Researcher: The target is a cupin domain protein from Bacillaceae, annotated as (S)-ureidoglycine aminohydrolase: MKGFIIKQMSWEKAKSLGIDTWEVWDSGPSVTEGEFPEQETCYFLEGELLVTVGDTVHLIQPNMLVSFPKGLPCKWEIPHYVKKAYKNNFEWE

The starting design is a 66-residue minibinder: METERFRGMSVSEMVEEVEREIRERYPGRSREVLREFREAVREYRSPFGSPKKIRRFLESVYEELQ

Predicted complex (target, then binder):
């Protein structure tokens, strides 16, 4: 899916990009459907997330950097807990 | 300042901090106030449009409790 990107990235590399200064969000179990009103880059710090985009379910785990394009319909399933650092309108490469 | 107090905190840590303030502010009826607060937290804690909205909500409630 164009604009939806998943990249593995060590925490040390993430810090070099300033991700350690980003706002932090977390949540316990939930299932939510929607779309991001602005592009959002998320670096996952803890826990697990299942993201469904189109017909594909993606397992998101710690040390993944994920871009969610503006307006992309997706489903977020949090089985237990997830914690992320996030920033809107941040594009890497 | 409220923003600095919450700097680096997760949403869960902020919720715990606000709940602590609620118990101190309303010792005689904290159960009722906490129930209402938790319901509002559930509504604001959406991943899609509102990571900033939940944090702003929590900051606002904390300010009102001061």
């Amino acid at each position: 899916m164009k604009g939806f990107i998943i990249k593995q990235m060590s925490w040390e590399k993430a810090k070099s990009l300033g991700i350690d200064t980003w706002e932090v969000w977390d949540s316990g179990p939930s299932v939510t459907e929607g779309e991001f009103p602005e592009q959002e880059t998320c670096y996952f710090l803890e826990g697990e997330l299942l993201v469904t985009v189109g017909d594909t379910v993606h397992l998101i785990q710690p040390n993944m950097l994920v871009s969610f394009p503006k307006g992309l319909p997706c489903k977020w399933e949090i089985p237990h807990y997830v914690k992320k650092a996030y920033k809107n309108n941040f594009e890497w490469e | 300042m409220e923003t600095e107090r919450f700097r680096g905190m997760s949403v869960s840590e902020m919720v715990e901090e606000v709940e602590r303030e609620i118990r101190e502010r309303y010792p005689g009826r904290s159960r009722e106030v906490l129930r209402e607060f938790r319901e509002a937290v559930r509504e604001y804690r959406s991943p899609f449009g509102s990571p900033k909205k939940i944090r702003r909500f929590l900051e606002s409630v904390y300010e009102e409790l001061q």

How does it sit?

Modeller: All the structures and shifts in binding here are computed, not measured. The binder lies against the target's strands. Around the start of its first helix, S10, V11 and S12 hydrogen-bond to target D26, and V11 rests on target W25. In a binder loop, R45 pairs with D26, P47 and P51 flank W25, and F48 lies among target residues T32 to F36, C74 and W76. From the third helix, R55 forms a salt bridge with target E23.

Researcher: Binder K52 only grazes target Y86 and N88. What does K52R do?

Modeller: Predicted binding is essentially unchanged. Arginine keeps the positive charge and merely brushes target E23 and Y86, so it seems to add little. The starting design remains the parent.

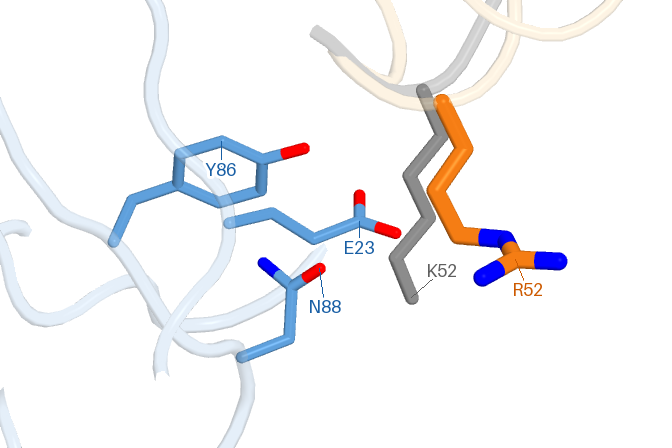
K52R near target E23, Y86 and N88, with the old side chain gray, the new one orange and target residues blue. Only one of the repeated predictions is pictured each time, with dashes for its possible hydrogen bonds; the text goes by what most predictions agree on, which may be fewer bonds.

Researcher: What about S10M with F48L? The serine bonds to target D26, and the phenylalanine fills the patch around F36 and W76.

Modeller: Predicted binding is weaker, and the mutant has no reliable placement on the target. Methionine lacks the hydroxyl and leucine lacks the broad ring, so either could be responsible.

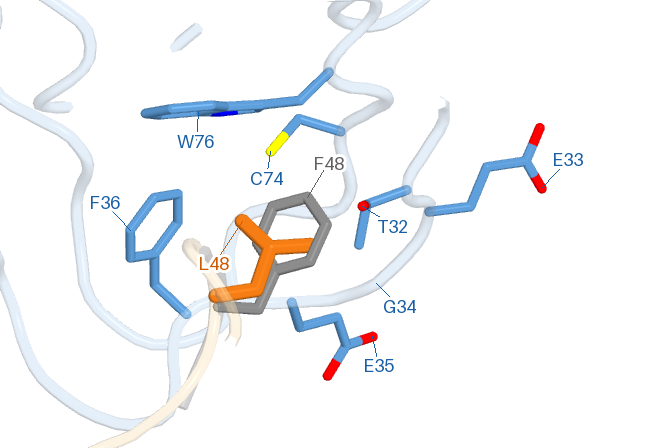
F48L beside target T32 to F36, C74 and W76.

Researcher: Another mutant combines S12T and P51E. S12 hydrogen-bonds to target D26, while P51 leans on W25 and Y86.

Modeller: The pair is predicted to be harmful, and the pose is too uncertain to give contacts. Threonine's methyl might crowd D26, or losing proline might loosen the binder's loop while putting a charge against aromatic rings.

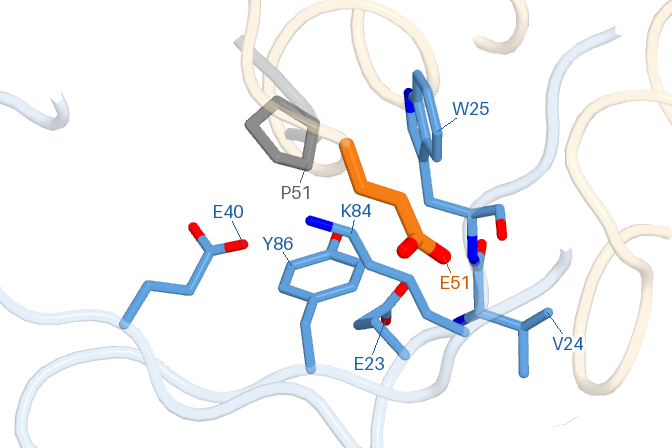
P51E laid onto the parent's pose, near target W25, E40, K84 and Y86.

Researcher: And S46L with P47Y? S46 skims target W25 and T32, and P47 sits against both of those and W76.

Modeller: Predicted binding is reduced, again without a trustworthy pose. Both changes add bulk and one removes a rigid proline, which could disturb the turn that presents F48. Their effects can't be separated.

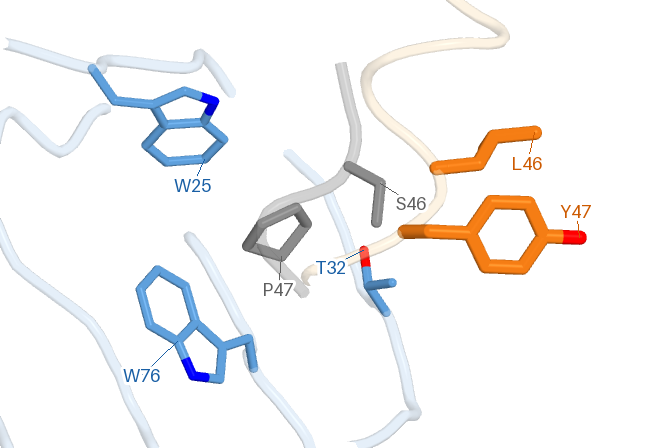
P47Y and S46L laid onto the parent's pose, near target W25, T32 and W76.

Researcher: Binder M9 has only a glancing contact with target V24. How does M9K fare?

Modeller: It is predicted to be harmless, but no improvement. Lysine's contact with V24 is just as faint, suggesting this position is peripheral enough to accept a charge.

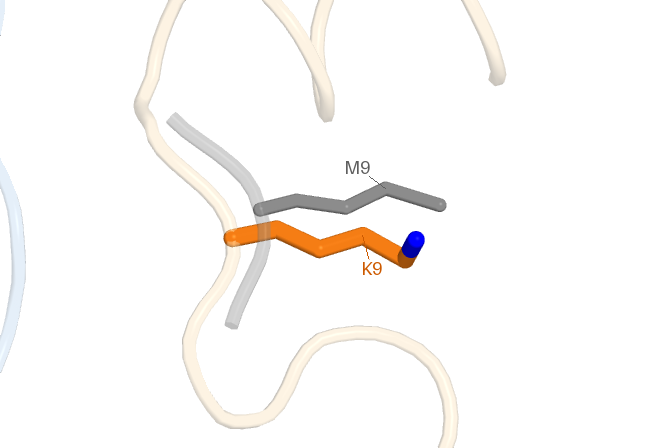
M9K, with no target residue near enough to draw.

Researcher: Suppose S10N replaces the serine at target D26, and K52Y replaces the lysine near Y86 and N88.

Modeller: That mutant has weaker predicted binding and no dependable pose. Asparagine can donate a hydrogen bond, but with different reach from serine, while tyrosine removes a positive charge facing a fairly acidic target. Either might matter.

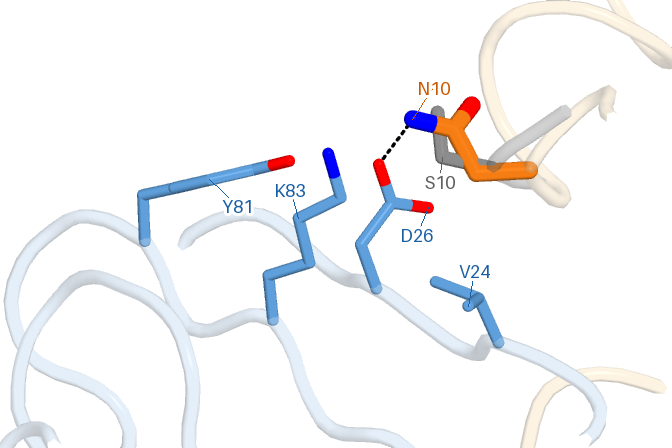
S10N with target V24, D26, Y81 and K83.

Researcher: V11 rests on target W25 and bonds to D26 through its backbone. What happens with V11P?

Modeller: Predicted binding is improved, and this mutant becomes the parent. Proline keeps the W25 contact but has no backbone NH, so the bond to D26 goes. It suits the first turn of a helix and lies well against aromatic rings, so a stiffer helix start plausibly outweighs the lost bond.

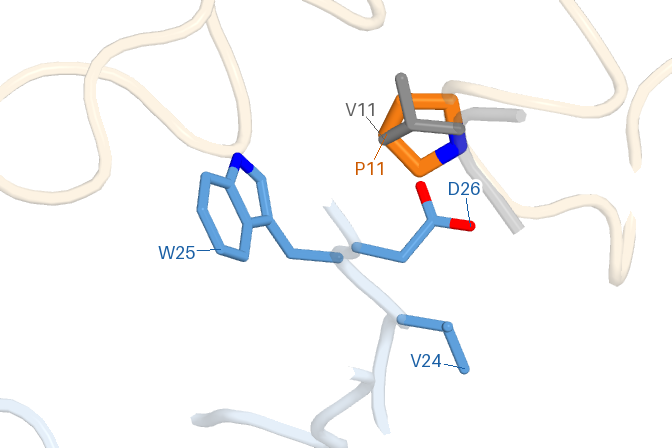
V11P beside target V24, W25 and D26.

Researcher: With P11 in place, what about I54M? That isoleucine, in the third helix, just reaches target W25.

Modeller: The change is predicted to be harmful. Methionine makes no lasting target contact. So little contact is lost that the cause may lie within the binder, where branched isoleucine could support the loop better than a flexible chain.

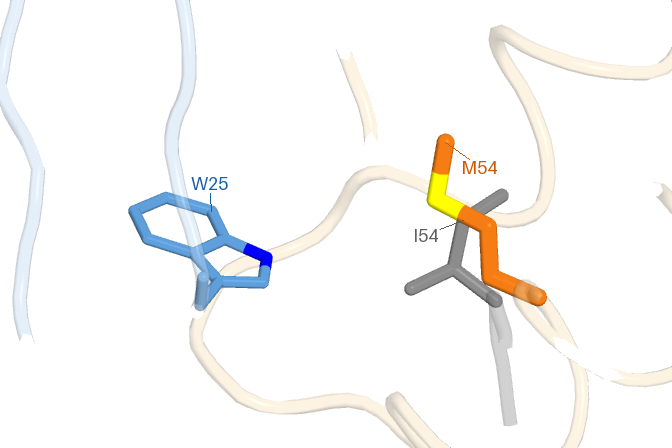
I54M near target W25.

Researcher: Now take R45N with F48W. R45 has a salt bridge to target D26 and a bond to its backbone, and F48 covers T32 to F36, C74 and W76.

Modeller: Predicted binding is much stronger, making this the new parent. N45 gives up the salt bridge but keeps the backbone bond, and it both contacts and hydrogen-bonds to target W25. W48 meets the same residues as phenylalanine, presumably covering them more fully with its larger ring.

The loop also resettles. Binder S50 now touches target E38 and bonds to N88, and K52 lies on W25, while P47 leaves T32 and P51 leaves Y86. Since the changes come together, neither can take the credit alone.

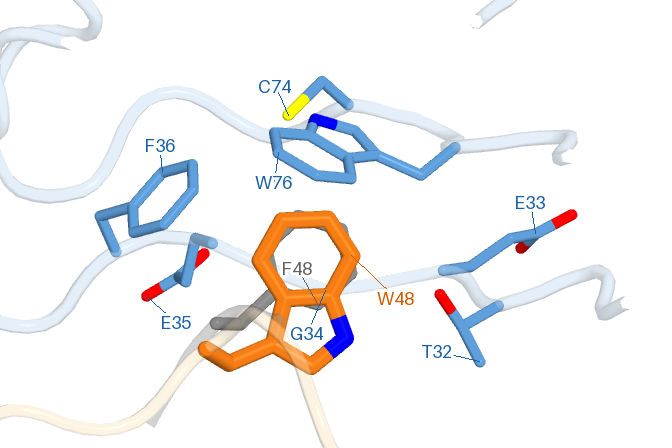
F48W against target T32 to F36, C74 and W76.

Researcher: The parent now carries P11, N45 and W48, and S10 still bonds to target D26. What does S10T do by itself?

Modeller: Predicted binding is much weaker, although threonine keeps the D26 contact and bond. The differences are in the loop. S50 loses target E38 and N88, K52 loses W25, P51 returns to Y86, and W48 gains a bond to the E33 backbone. Perhaps anything larger than serine here nudges the whole binder, which would also fit the methionine and asparagine mutants.

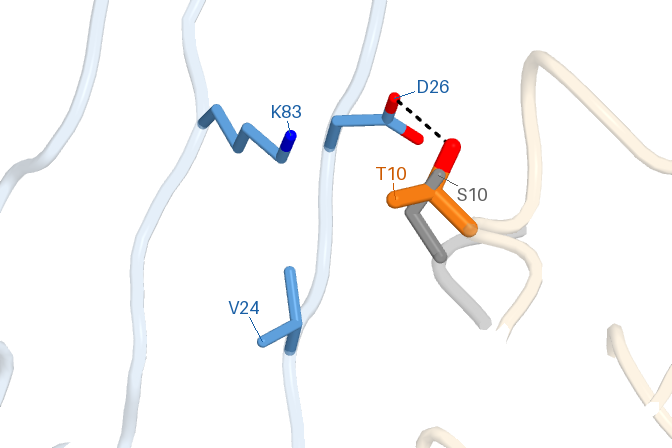
S10T with target V24, D26 and K83.

Researcher: In this parent, P51 has no persistent contact with the target. How about P51R?

Modeller: It is predicted to be very harmful. Arginine does reach target W25 and Y86, bonding to Y86 and pairing with E40, and S46 gains a backbone bond to W25. But R51 sits near the positive K84 of the target, N45 loses its D26 bond, and S50 loses E38 and N88. As may be true with P51E, the loop probably misses proline's rigidity. Binder K52 already pairs with E40 in the parent, so that salt bridge may add little.

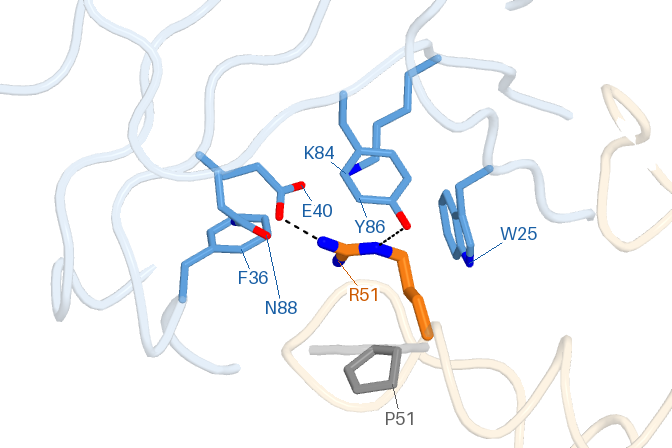
P51R near target W25, E40, K84 and Y86, with the parent laid onto the mutant's pose.

Researcher: Binder S46 only brushes target W25. What comes of S46F?

Modeller: Predicted binding is greatly reduced. F46 bonds to W25 through its backbone, but its ring finds no steady partner. P47 gains target T32 and a backbone bond to K84, W48 trades E35 for P37, and S50 loses E38 and N88. Bulk here seems to displace the loop, consistent with the mutant containing S46L.

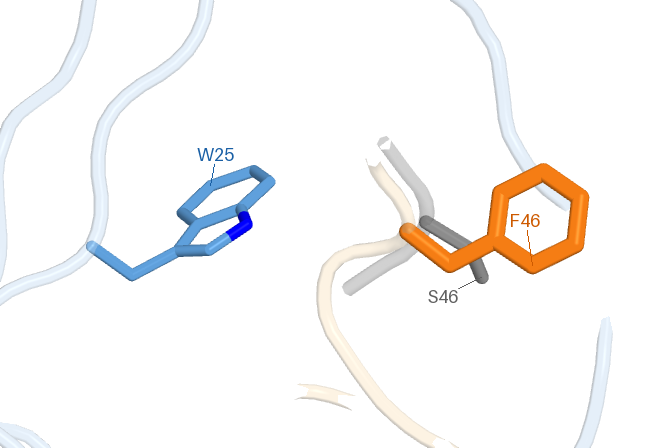
S46F beside target W25.

Researcher: What if S10T, at the D26 contact, comes with F57L? F57 is in the third helix and has no regular target contact.

Modeller: Predicted binding is far weaker. T10 keeps D26 and adds target V24, while L57 stays off the interface. The loop rearranges as it does with S10T alone. That change already produces a large loss, so little can be inferred about F57L.

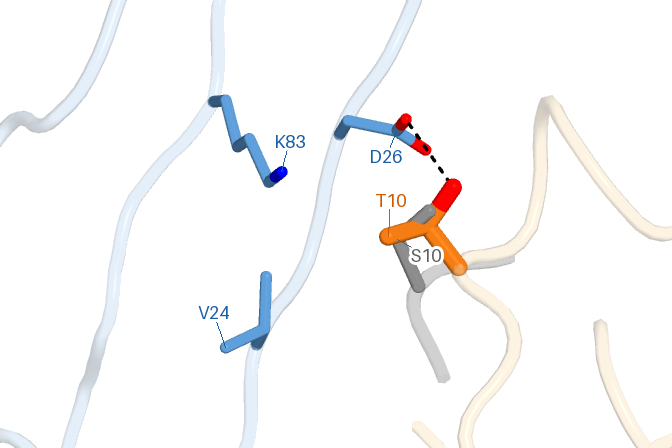
S10T from the double mutant, with target V24, D26 and K83.

Researcher: E17, in the binder's first helix, makes no sustained contact with the target. And E17L?

Modeller: Predicted binding is about the same, so the parent stays. Leucine is also clear of the target, which probably explains the tolerance. N45 picks up a bond to target S27, without evident benefit.

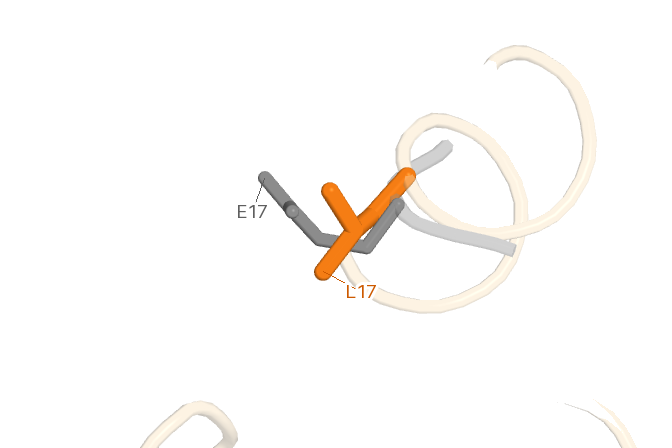
E17L, with no target residue within drawing range.

Researcher: M14 is in that same helix, likewise without a steady target contact. What does M14Q give?

Modeller: A large drop in predicted binding. Glutamine doesn't engage the target either. S50 loses target E38, while W48 and R55 gain bonds to the backbone of E33 and V24, respectively. Those shifts hardly explain the size of the drop. Methionine may belong to the binder's hydrophobic core, where a polar amide would fit poorly.

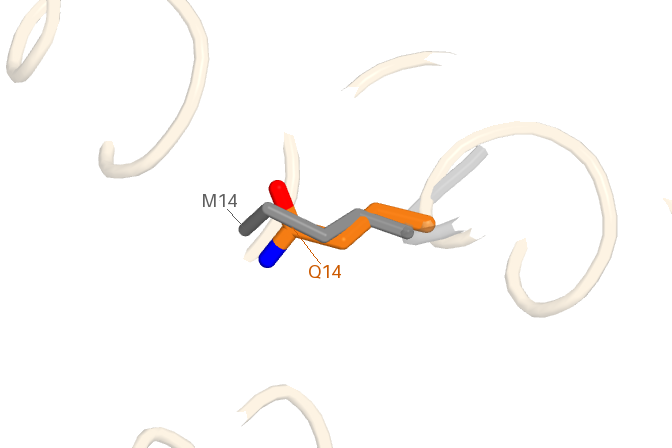
M14Q, with no target residue close enough to show.

Researcher: How about E59A? The glutamate is in the third helix and doesn't hold on to the target.

Modeller: That change is predicted to be strongly harmful. Alanine makes no contact, yet S50 loses target E38 and N88, and K52 loses W25. P51 regains Y86, and W48 bonds to T32 and the E33 backbone. The contacts don't reveal why a change here should shift the loop.

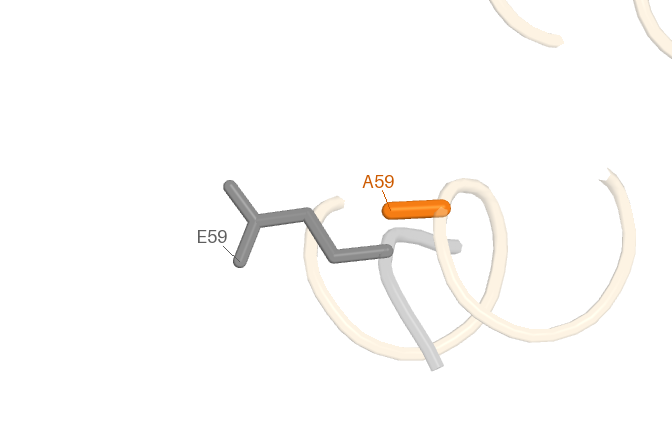
E59A, with no target residue nearby to draw.

Researcher: Binder R55 lies against target E23 and forms a salt bridge with it. What about R55K?

Modeller: Predicted binding falls sharply. Lysine keeps the salt bridge and bonds to the target's V24 backbone, but no longer lies against E23. The loop shifts as with E59A. Charge alone appears insufficient, and arginine's broad, flat end may help hold the binder's orientation.

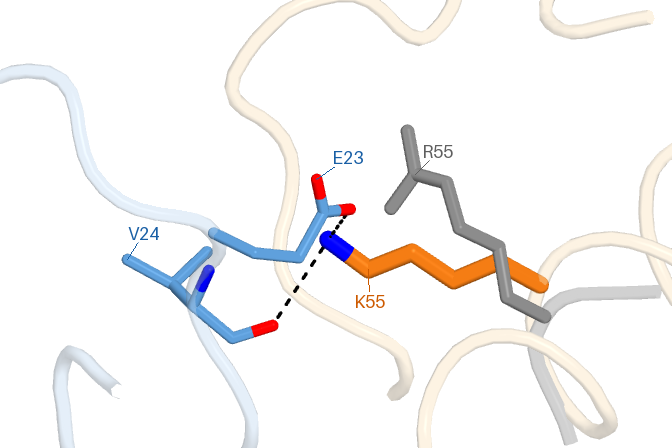
R55K with target E23 and V24.

Researcher: N45 touches target W25 and hydrogen-bonds to it and to the D26 backbone. What does N45P do?

Modeller: Predicted binding is much reduced. Proline has no stable contact with the target. P51 settles onto W25 and Y86 and W48 bonds to the E33 backbone, while S50 loses E38 and N88 and K52 loses W25. Unlike asparagine or arginine, proline cannot donate a hydrogen bond, and it may also bend the loop unfavorably.

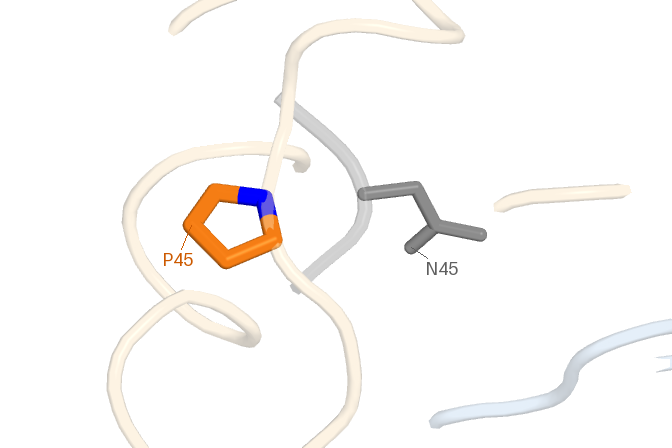
N45P with the parent laid onto the mutant's pose and no target residue near enough to draw.

Researcher: And M1Q together with P51R? Neither original residue keeps a contact with the target.

Modeller: The mutant's predicted binding is weaker. Q1 stays off the target. R51 again lies on target W25 and Y86 and pairs with E40 close to K84, while S50 and K52 lose their holds on E38, N88 and W25. P51R is the likelier cause, given its predicted effect alone. The loss is smaller here, for no reason the contacts make clear.

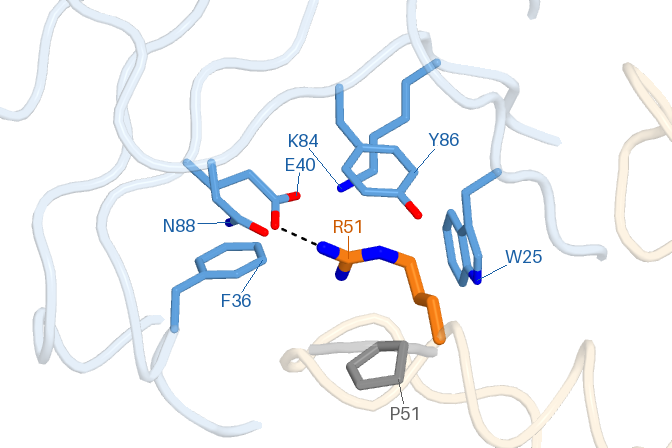
P51R from the double mutant near target W25, E40, K84 and Y86, with the parent laid onto the mutant's pose.

Researcher: Which design comes out best overall?

Modeller: The one carrying V11P, R45N and F48W, with a confidently modelled interface and much stronger predicted binding than the start. Its sequence is: METERFRGMSPSEMVEEVEREIRERYPGRSREVLREFREAVREYNSPWGSPKKIRRFLESVYEELQ

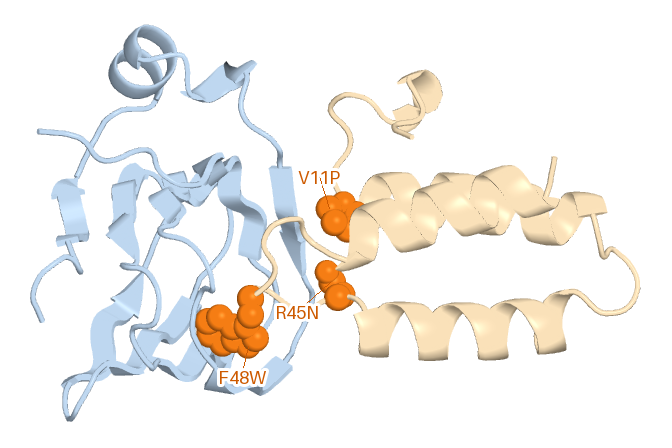
The whole final complex, with the target pale blue, the binder pale orange and the changed side chains as orange spheres.

Researcher: So what does this target want from a binder?

Modeller: The predictions favor a close fit around target W25 and D26. On the binder, that means small hydroxyl side chains at S10 and S12 for D26, prolines at 11 and 47 against W25, and a compact hydrogen-bond donor at N45. They favor a large aromatic, W48, in the patch around target F36 and W76, although its benefit is seen only alongside N45. Arginine at 55 is preferred for target E23.

They also favor the loop arrangement in which binder S50 reaches target E38 and N88 while K52 lies on W25 and Y86 and pairs with E40. Part or all of it disappears in every mutant of the final design with weaker predicted binding, even when new bonds form, though that may be a symptom rather than the cause.

The changes to avoid are extra bulk at binder positions 10 and 46, proline at 45, and replacing P51. M14, I54 and E59 also seem worth keeping despite having little or no target contact, whereas positions 9 and 17 tolerate the changes tried.